The starting design is a 78-residue minibinder that lays its first helix across loops and short stretches of strand on the target, a Rieske domain-containing protein.

Target: MKKHLLIFIVLTLFLGCSDSSFNNKNPYIPNYTFTIDINMNLPAYSNLQYPSNAIYYSGIGTKGIYIFNTGSGYNAFDAACPNQVISSCSTMTLKGINLICPCDSAEYSLFTGQGGSQYPLKQYRVEVNGNVLRVYN

Starting binder: DVQERIRRPRRILRGLERFFETNGEEYAEEIERAAEQVLQEVRRMRREEEVSPEQERQLERIERRLERLLRRVRRLLQ

Predicted complex (target, then binder):
């Protein structure tokens, strides 16, 4: 066997070991792939243009998503409670600038994704292009 | 990769500072909790992450700004 074949195989293995800079894994929330575009010029989404506003977007992720304007950018989180097995109580509700899990009353900041529990909110990526947000996983 | 992990707390801090200027009285408790969470993460990074001298200076600046924001928020809560 030629030594150049072994070198190519080793280089391929290194390329296959690329790290993701964005780790949002959660043991309770499946890692579904999706891409959506949110046009903030539309009436349903226009409140996202203002800091402190959030919207709920159903039909993607595990329990839909919340998208939040932080004043310096946008955060997107799965609406599923991140610290227990998914059930009928697992869709979080909006309270001011927090999400609240109905299952255990835990609160999570839409600024940080953090609460007092083991796992933070499952966060999704947001890309901003003018008045369109691309939210994806 | 450490540089991206520094950018996140910096971005959140900028958002909290802007949000405090317009909504601080109504949401002071929520701002305090979020700022404390970011401060704890920044302190953890300074303790546990291997960072360059420039990254250490960035984290120190972020920490000082967070402490300043928390003092302002806590005065509203008194």
């Amino acid at each position: 066997m030629k030594k150049h074949l072994l070198i190519f195989i080793v280089l391929t293995l290194f390329l296959g070991c690329s790290d993701s800079s964005f780790n949002n894994k959660n043991p309770y929330i499946p890692n579904y792939t999706f891409t959506i575009d949110i046009n903030m010029n539309l009436p349903a989404y226009s409140n996202l243009q203002y800091p402190s506003n959030a919207i709920y977007y159903s039909g993607i992720g595990t329990k839909g998503i919340y998208i939040f304007n932080t004043g310096s950018g946008y955060n997107a989180f799965d609406a599923a409670c991140p610290n227990q097995v998914i059930s009928s109580c697992s869709t979080m509700t909006l309270k001011g600038i927090n999400l609240i899990c109905p299952c255990d009353s835990a609160e999570y900041s839409l600024f940080t994704g953090q609460g007092g529990s083991q796992y933070p909110l499952k966060q999704y990526r947001v890309e901003v292009n003018g008045n369109v947000l691309r939210v994806y996983n | 990769d450490v540089q991206e992990r520094i950018r996140r707390p910096r971005r959140i801090l900028r958002g909290l500072e802007r949000f405090f200027e317009t909504n601080g009285e109504e949401y002071a408790e929520e701002i305090e909790r979020a700022a404390e969470q970011v401060l704890q993460e920044v302190r953890r990074m300074r303790r546990e992450e291997e960072v360059s001298p420039e990254q250490e200076r960035q984290l120190e600046r972020i920490e000082r700004r967070l402490e300043r924001l928390l003092r302002r928020v806590r005065r509203l809560l008194q």

The binder's Ile12, Leu16 and Phe19 gather around target Phe111, while Phe19, Tyr27 and Glu30 lean on target Ile97. Around this hydrophobic centre, binder Arg8 and Gln37 hydrogen-bond to target Thr112, Arg18 to the backbone of target Gly71, and the Arg11 backbone to target Ser72. All structures and outcomes here are computed, and none has been confirmed by experiment.

## Arg11Leu, Tyr27Val, Gln37Thr

With Arg11Leu, Tyr27Val and Gln37Thr, the modelled interface deteriorates. The original residues meet target Ser72, Gly96, Ile97 and Thr112, but the variant cannot be placed reliably, and no single mutation can be blamed.

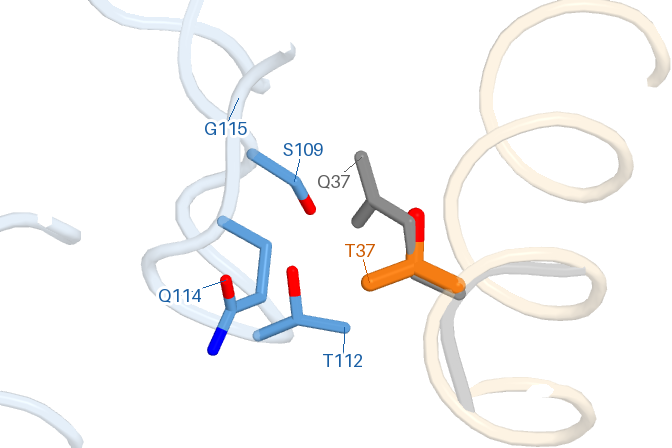
Gln37Thr is overlaid on the earlier pose, with the old side chain gray, the new one orange, and target Ser109, Thr112 and Gln114 blue. In every panel, a dashed line is a polar contact in that particular model; the text goes by what most predictions agree on, which may be fewer bonds.

## Ile12Met

Ile12Met is predicted to destabilize the complex. Isoleucine rests against target Phe111 and Thr112. Flexible methionine may fit there less well than a branched side chain, though its pose is uncertain.

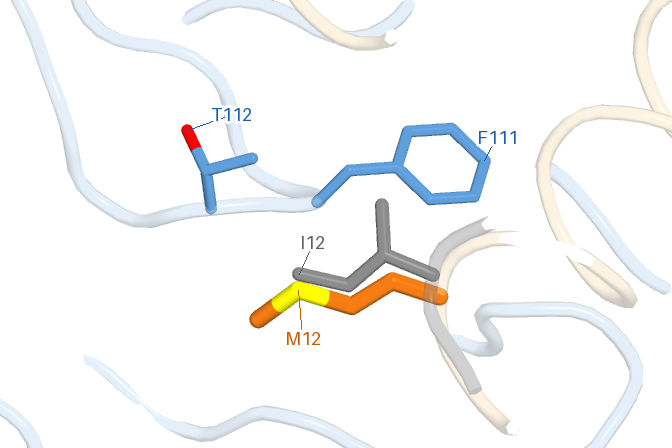
Ile12Met is shown beside target Phe111 and Thr112.

## Glu30Ile

The modelled interface deteriorates with Glu30Ile. Glutamate lies against target Ile97, and the variant has no dependable pose to compare. A hydrophobic neighbour apparently does not guarantee that a hydrophobic replacement will fit.

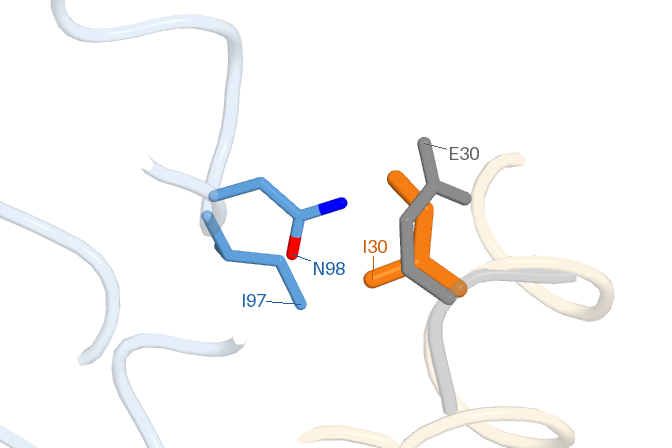
Glu30Ile is overlaid on the earlier pose near target Ile97 and Asn98.

## Glu30Gln

Glu30Gln improves the modelled interface, and this variant becomes the incumbent. Glutamine keeps the contact with target Ile97, adds Asn98, and hydrogen-bonds to the backbone of Lys95 and Ile97, although binder Tyr27 slips off Ile97. An amide can donate hydrogen bonds as well as accept them, which probably suits this exposed backbone better than a carboxylate.

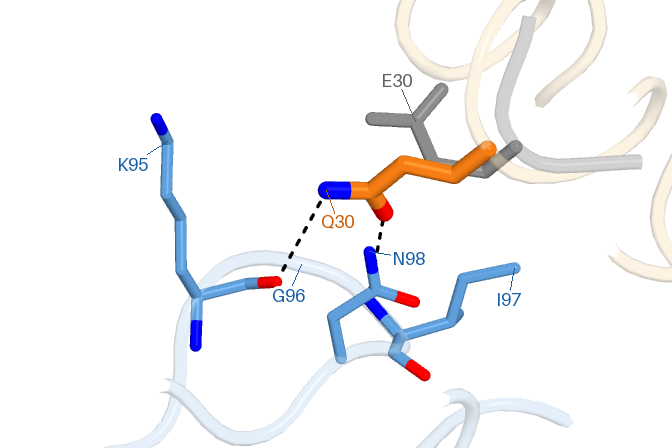
Glu30Gln is shown with target Lys95, Gly96, Ile97 and Asn98.

## Phe19Ile

Phe19Ile is predicted to stabilize the complex greatly, and it is carried forward with Gln30. In the incumbent, the ring touches target Ser52 and Ile97. Isoleucine instead nestles against Pro51, Ser52 and Phe111, and binder Tyr27 regains target Ile97. The smaller side chain plausibly lets the helix settle more comfortably.

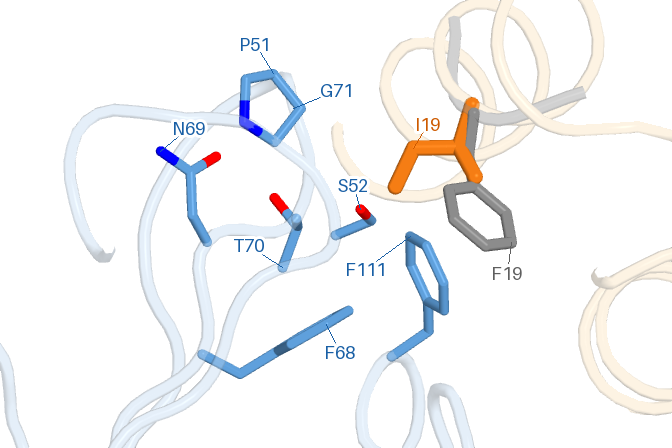
Phe19Ile appears among target residues including Pro51, Ser52 and Phe111.

## Asp1Ser

Asp1Ser leaves the modelled interface essentially unchanged and is not kept. Neither residue, at the binder's N-terminal tip, makes a lasting contact with the target.

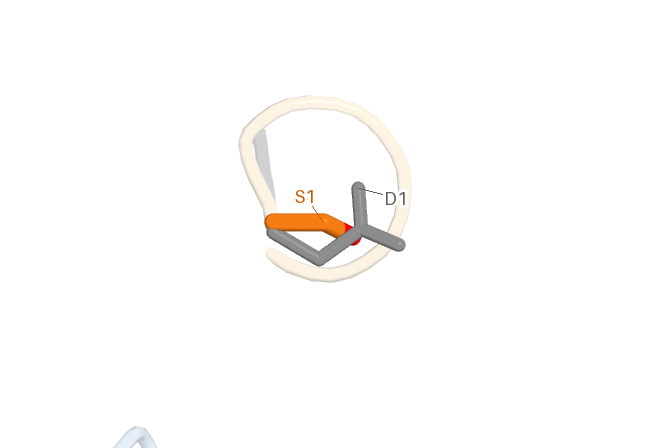
Asp1Ser is shown with no target residue close enough to draw.

## Leu16Val, Ile19Asn, Gln37Asn

Together, Leu16Val, Ile19Asn and Gln37Asn make the modelled interface deteriorate sharply. In the incumbent, Leu16 and Ile19 cover target Phe111, and Gln37 hydrogen-bonds to target Thr112 and the Gln114 backbone. Shortening two side chains and making the third polar could undermine both patches, but there is no trustworthy pose to confirm this.

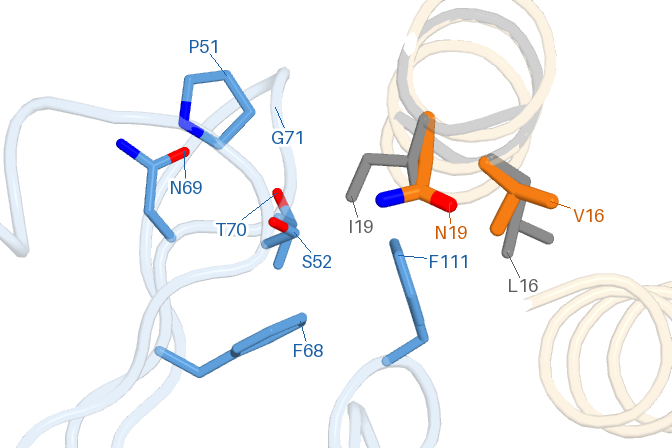
Ile19Asn and Leu16Val are overlaid on the earlier pose near target Pro51, Ser52 and Phe111.

## Arg8His, Ile19Tyr, Ala34Ser

Arg8His, Ile19Tyr and Ala34Ser are predicted to destabilize the complex severely. His8 loses arginine's bond to the target Thr112 backbone, and Tyr19 trades target Pro51 and Phe111 for Ile97, much like the earlier phenylalanine. Binder Arg18 stops packing against target Gly71, and Tyr27 shifts from target Ile97 to Lys95. Ser34 gains a hydrogen bond to target Ser109, which alanine only grazes. Aromatic bulk at position 19 is a reasonable suspect, but its effect is not isolated here.

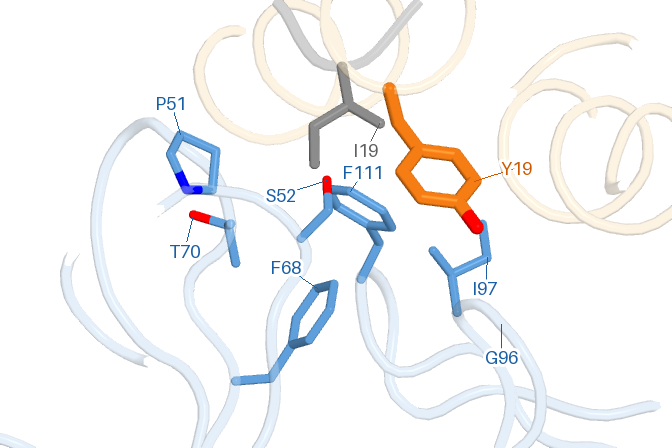
Ile19Tyr is shown with target Pro51, Ser52, Ile97 and Phe111.

## Ile12Leu

Predicted stability holds level with Ile12Leu, so the incumbent stays. Both isomers lie against target Phe111. Taken with the methionine result, this suggests that the site prefers a branched aliphatic residue but tolerates moving the branch.

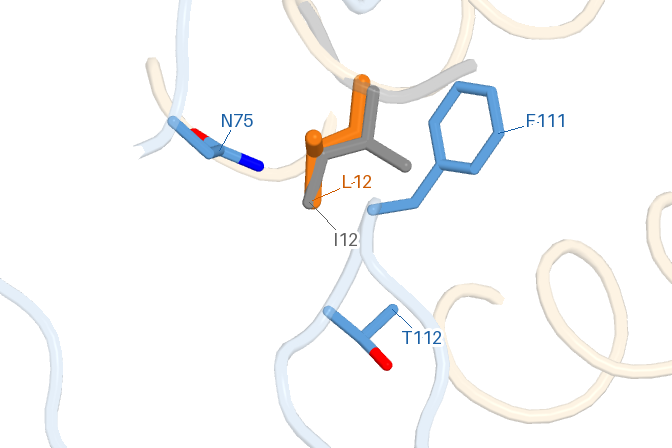
Ile12Leu appears beside target Asn75, Phe111 and Thr112.

## Tyr27Ile

With Tyr27Ile, the modelled interface deteriorates. Tyrosine spans target Gly96 and Ile97, whereas isoleucine reaches only Ile97. A side chain that branches right next to the backbone may be poorly shaped for this spot on the helix.

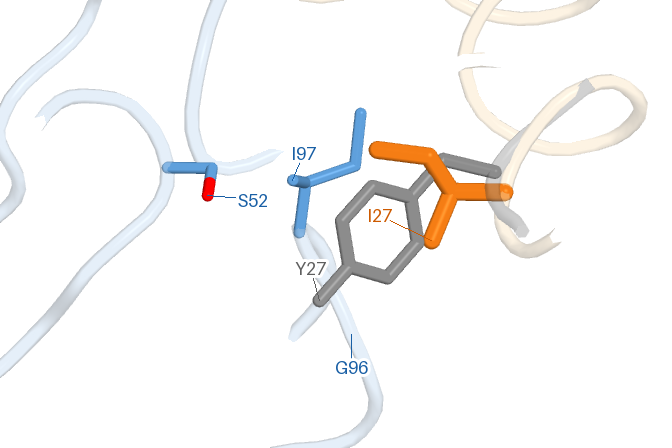
Tyr27Ile is shown with target Ser52, Gly96 and Ile97.

## Arg8Thr, Leu16Met, Tyr27Leu

Combining Arg8Thr, Leu16Met and Tyr27Leu makes little difference to predicted stability, and none is retained. Thr8 gives up the bond to target Thr112, Met16 stays on target Phe111, and Leu27 keeps target Ile97 but loses Gly96. Unless the mutations offset one another, the Arg8 bond is dispensable, and losing Gly96 does not by itself explain the Tyr27Ile result.

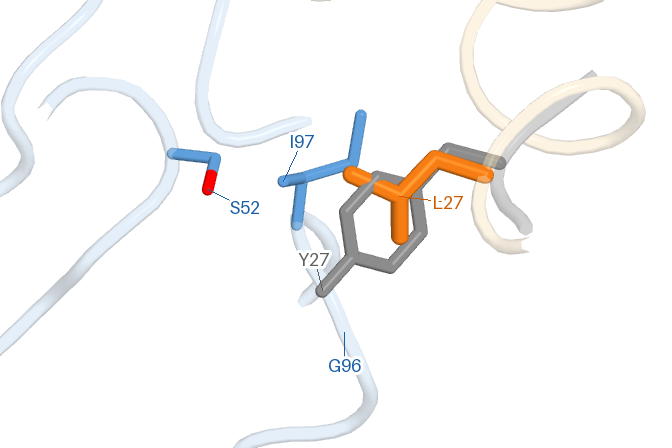
Tyr27Leu appears near target Ser52, Gly96 and Ile97.

## Leu16Tyr, Arg18Ser, Gln30Met

A large destabilization is predicted for Leu16Tyr, Arg18Ser and Gln30Met. The variant cannot be positioned with confidence, so any reason is conjecture. Tyrosine may crowd target Phe111, serine lacks arginine's reach to target Pro51 and Gly71, and methionine cannot reproduce the amide's bonds to target Lys95 and Ile97.

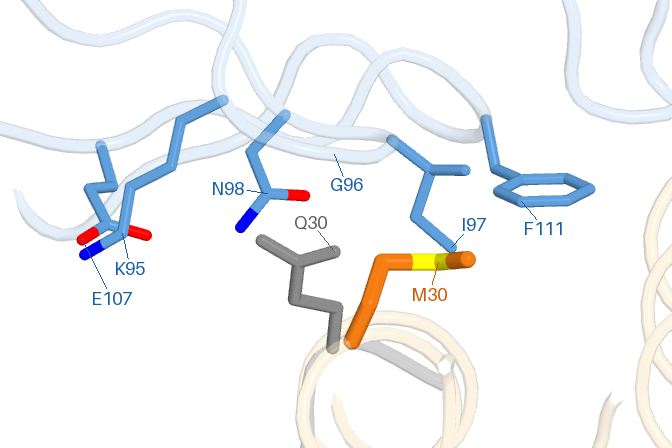
Gln30Met is overlaid on the earlier pose near target Lys95, Ile97 and Asn98.

## Arg8Leu, Arg11His, Val38Pro

The modelled interface deteriorates greatly with Arg8Leu, Arg11His and Val38Pro. Leu8 loses the bond to target Thr112, while His11 keeps its backbone bond to target Ser72 and also rests against it. Pro38, like valine, merely brushes Thr112, yet neighbouring binder Gln37 loses its bonds to Thr112 and Gln114, and Ile12 leaves target Phe111. Proline lacks the backbone NH that a helix relies on, so distortion is plausible, though the other mutations may contribute.

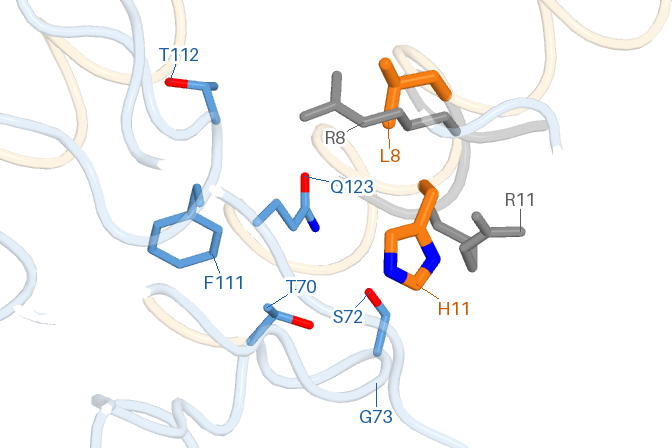
Arg11His and Arg8Leu are shown with target Ser72, Phe111 and Thr112.

## Gln40Arg

Gln40Arg is predicted to be neutral and is left behind. Although this position lies on the binder's first helix, neither side chain engages the target consistently.

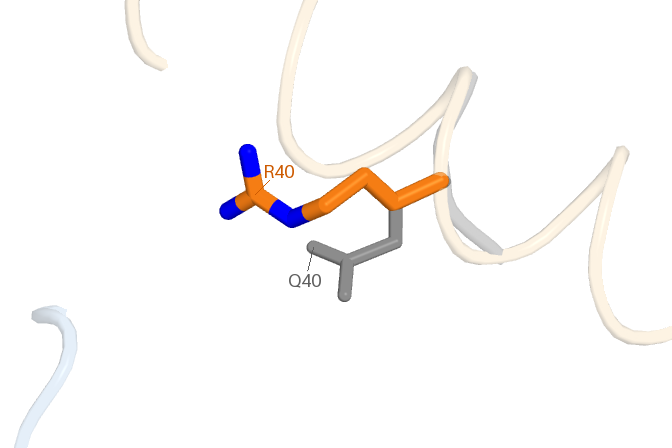
Gln40Arg appears with no target residue near enough to draw.

## Asp1Ser, Glu4Gln, Ile19Val

Asp1Ser, Glu4Gln and Ile19Val are predicted to stabilize the complex, and all three pass into the incumbent. Positions 1 and 4 make no persistent target contact before or after. Val19 keeps target Ser52 and Phe111 while releasing Pro51, and binder Asn23 gains a hydrogen bond to Ser52. The smaller valine may let Asn23 approach. Asp1Ser alone is neutral, but a contribution from Glu4Gln cannot be excluded.

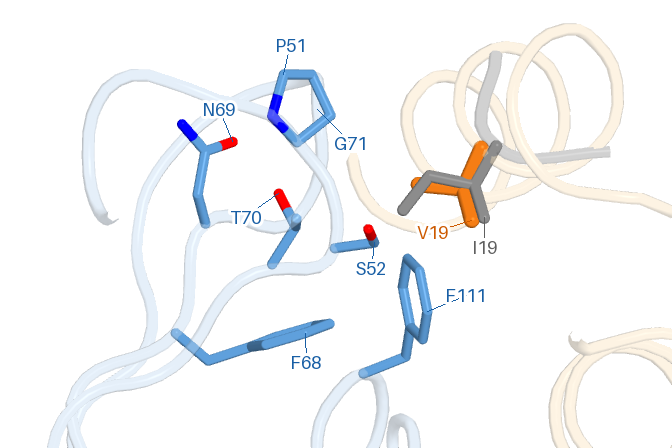
Ile19Val is shown among target residues including Pro51, Ser52 and Phe111.

## Tyr27Phe

The modelled interface holds steady with Tyr27Phe, so tyrosine stays. Phenylalanine still covers target Gly96 and Ile97 and also touches Ser52, suggesting that the hydroxyl adds little.

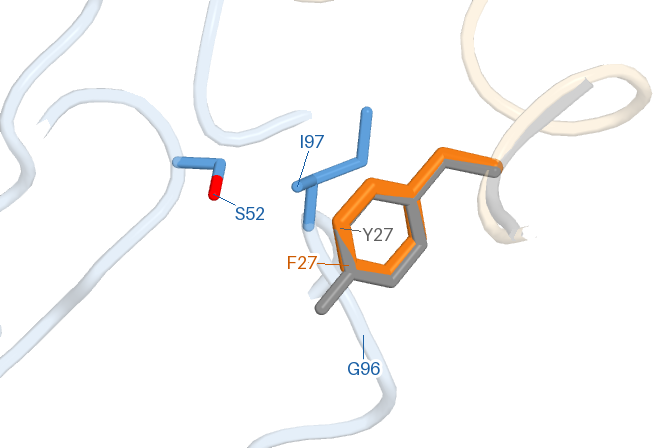
Tyr27Phe appears beside target Ser52, Gly96 and Ile97.

## Arg7Asp

Arg7Asp leaves predicted stability about where it is and is not adopted. Neither residue maintains contact with the target, which probably explains why reversing the charge is tolerated.

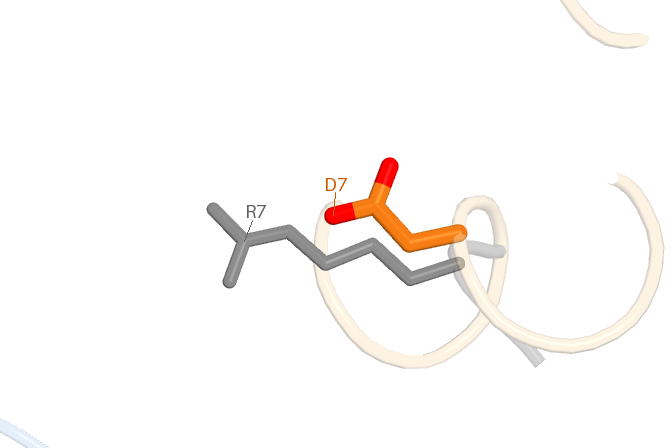
Arg7Asp is shown with no target residue within drawing range.

The best design overall carries Asp1Ser, Glu4Gln, Phe19Val and Glu30Gln. Its interface is confidently predicted and greatly improved over the starting model.

Final binder: SVQQRIRRPRRILRGLERVFETNGEEYAEQIERAAEQVLQEVRRMRREEEVSPEQERQLERIERRLERLLRRVRRLLQ

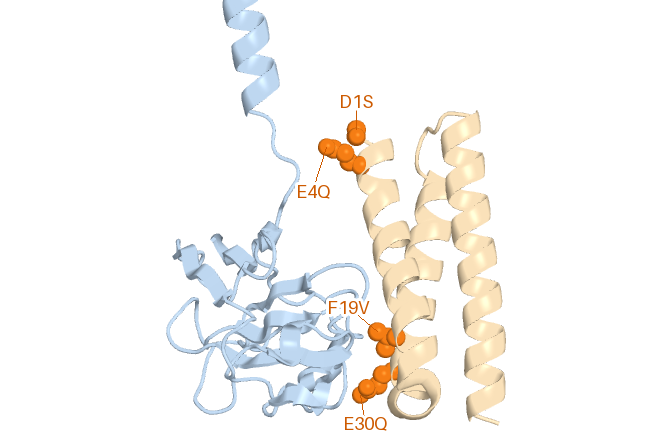
The whole final complex is shown with the target pale blue, the binder pale orange, and side chains that differ from the start as orange spheres.

Against this target, the predictions favor a helix that presents compact hydrophobic side chains to target Phe111: isoleucine or leucine at binder position 12, leucine or perhaps methionine at 16, and valine or isoleucine at 19. At the target's Lys95 to Asn98 segment, they favor glutamine at binder position 30 to bond with the backbone, and tyrosine or phenylalanine at 27, where leucine may also serve. Binder Arg18, Asn23 and Gln37 supply the surrounding hydrogen bonds, while positions 1, 7 and 40 tolerate the changes tried.

The predictions argue against an aromatic ring at 19, methionine at 12, and isoleucine at 27 or 30. Less certainly, because the evidence comes from combined mutations, they also disfavor a polar residue at 19, shorter side chains at 18 and 37, and proline within the interface helix.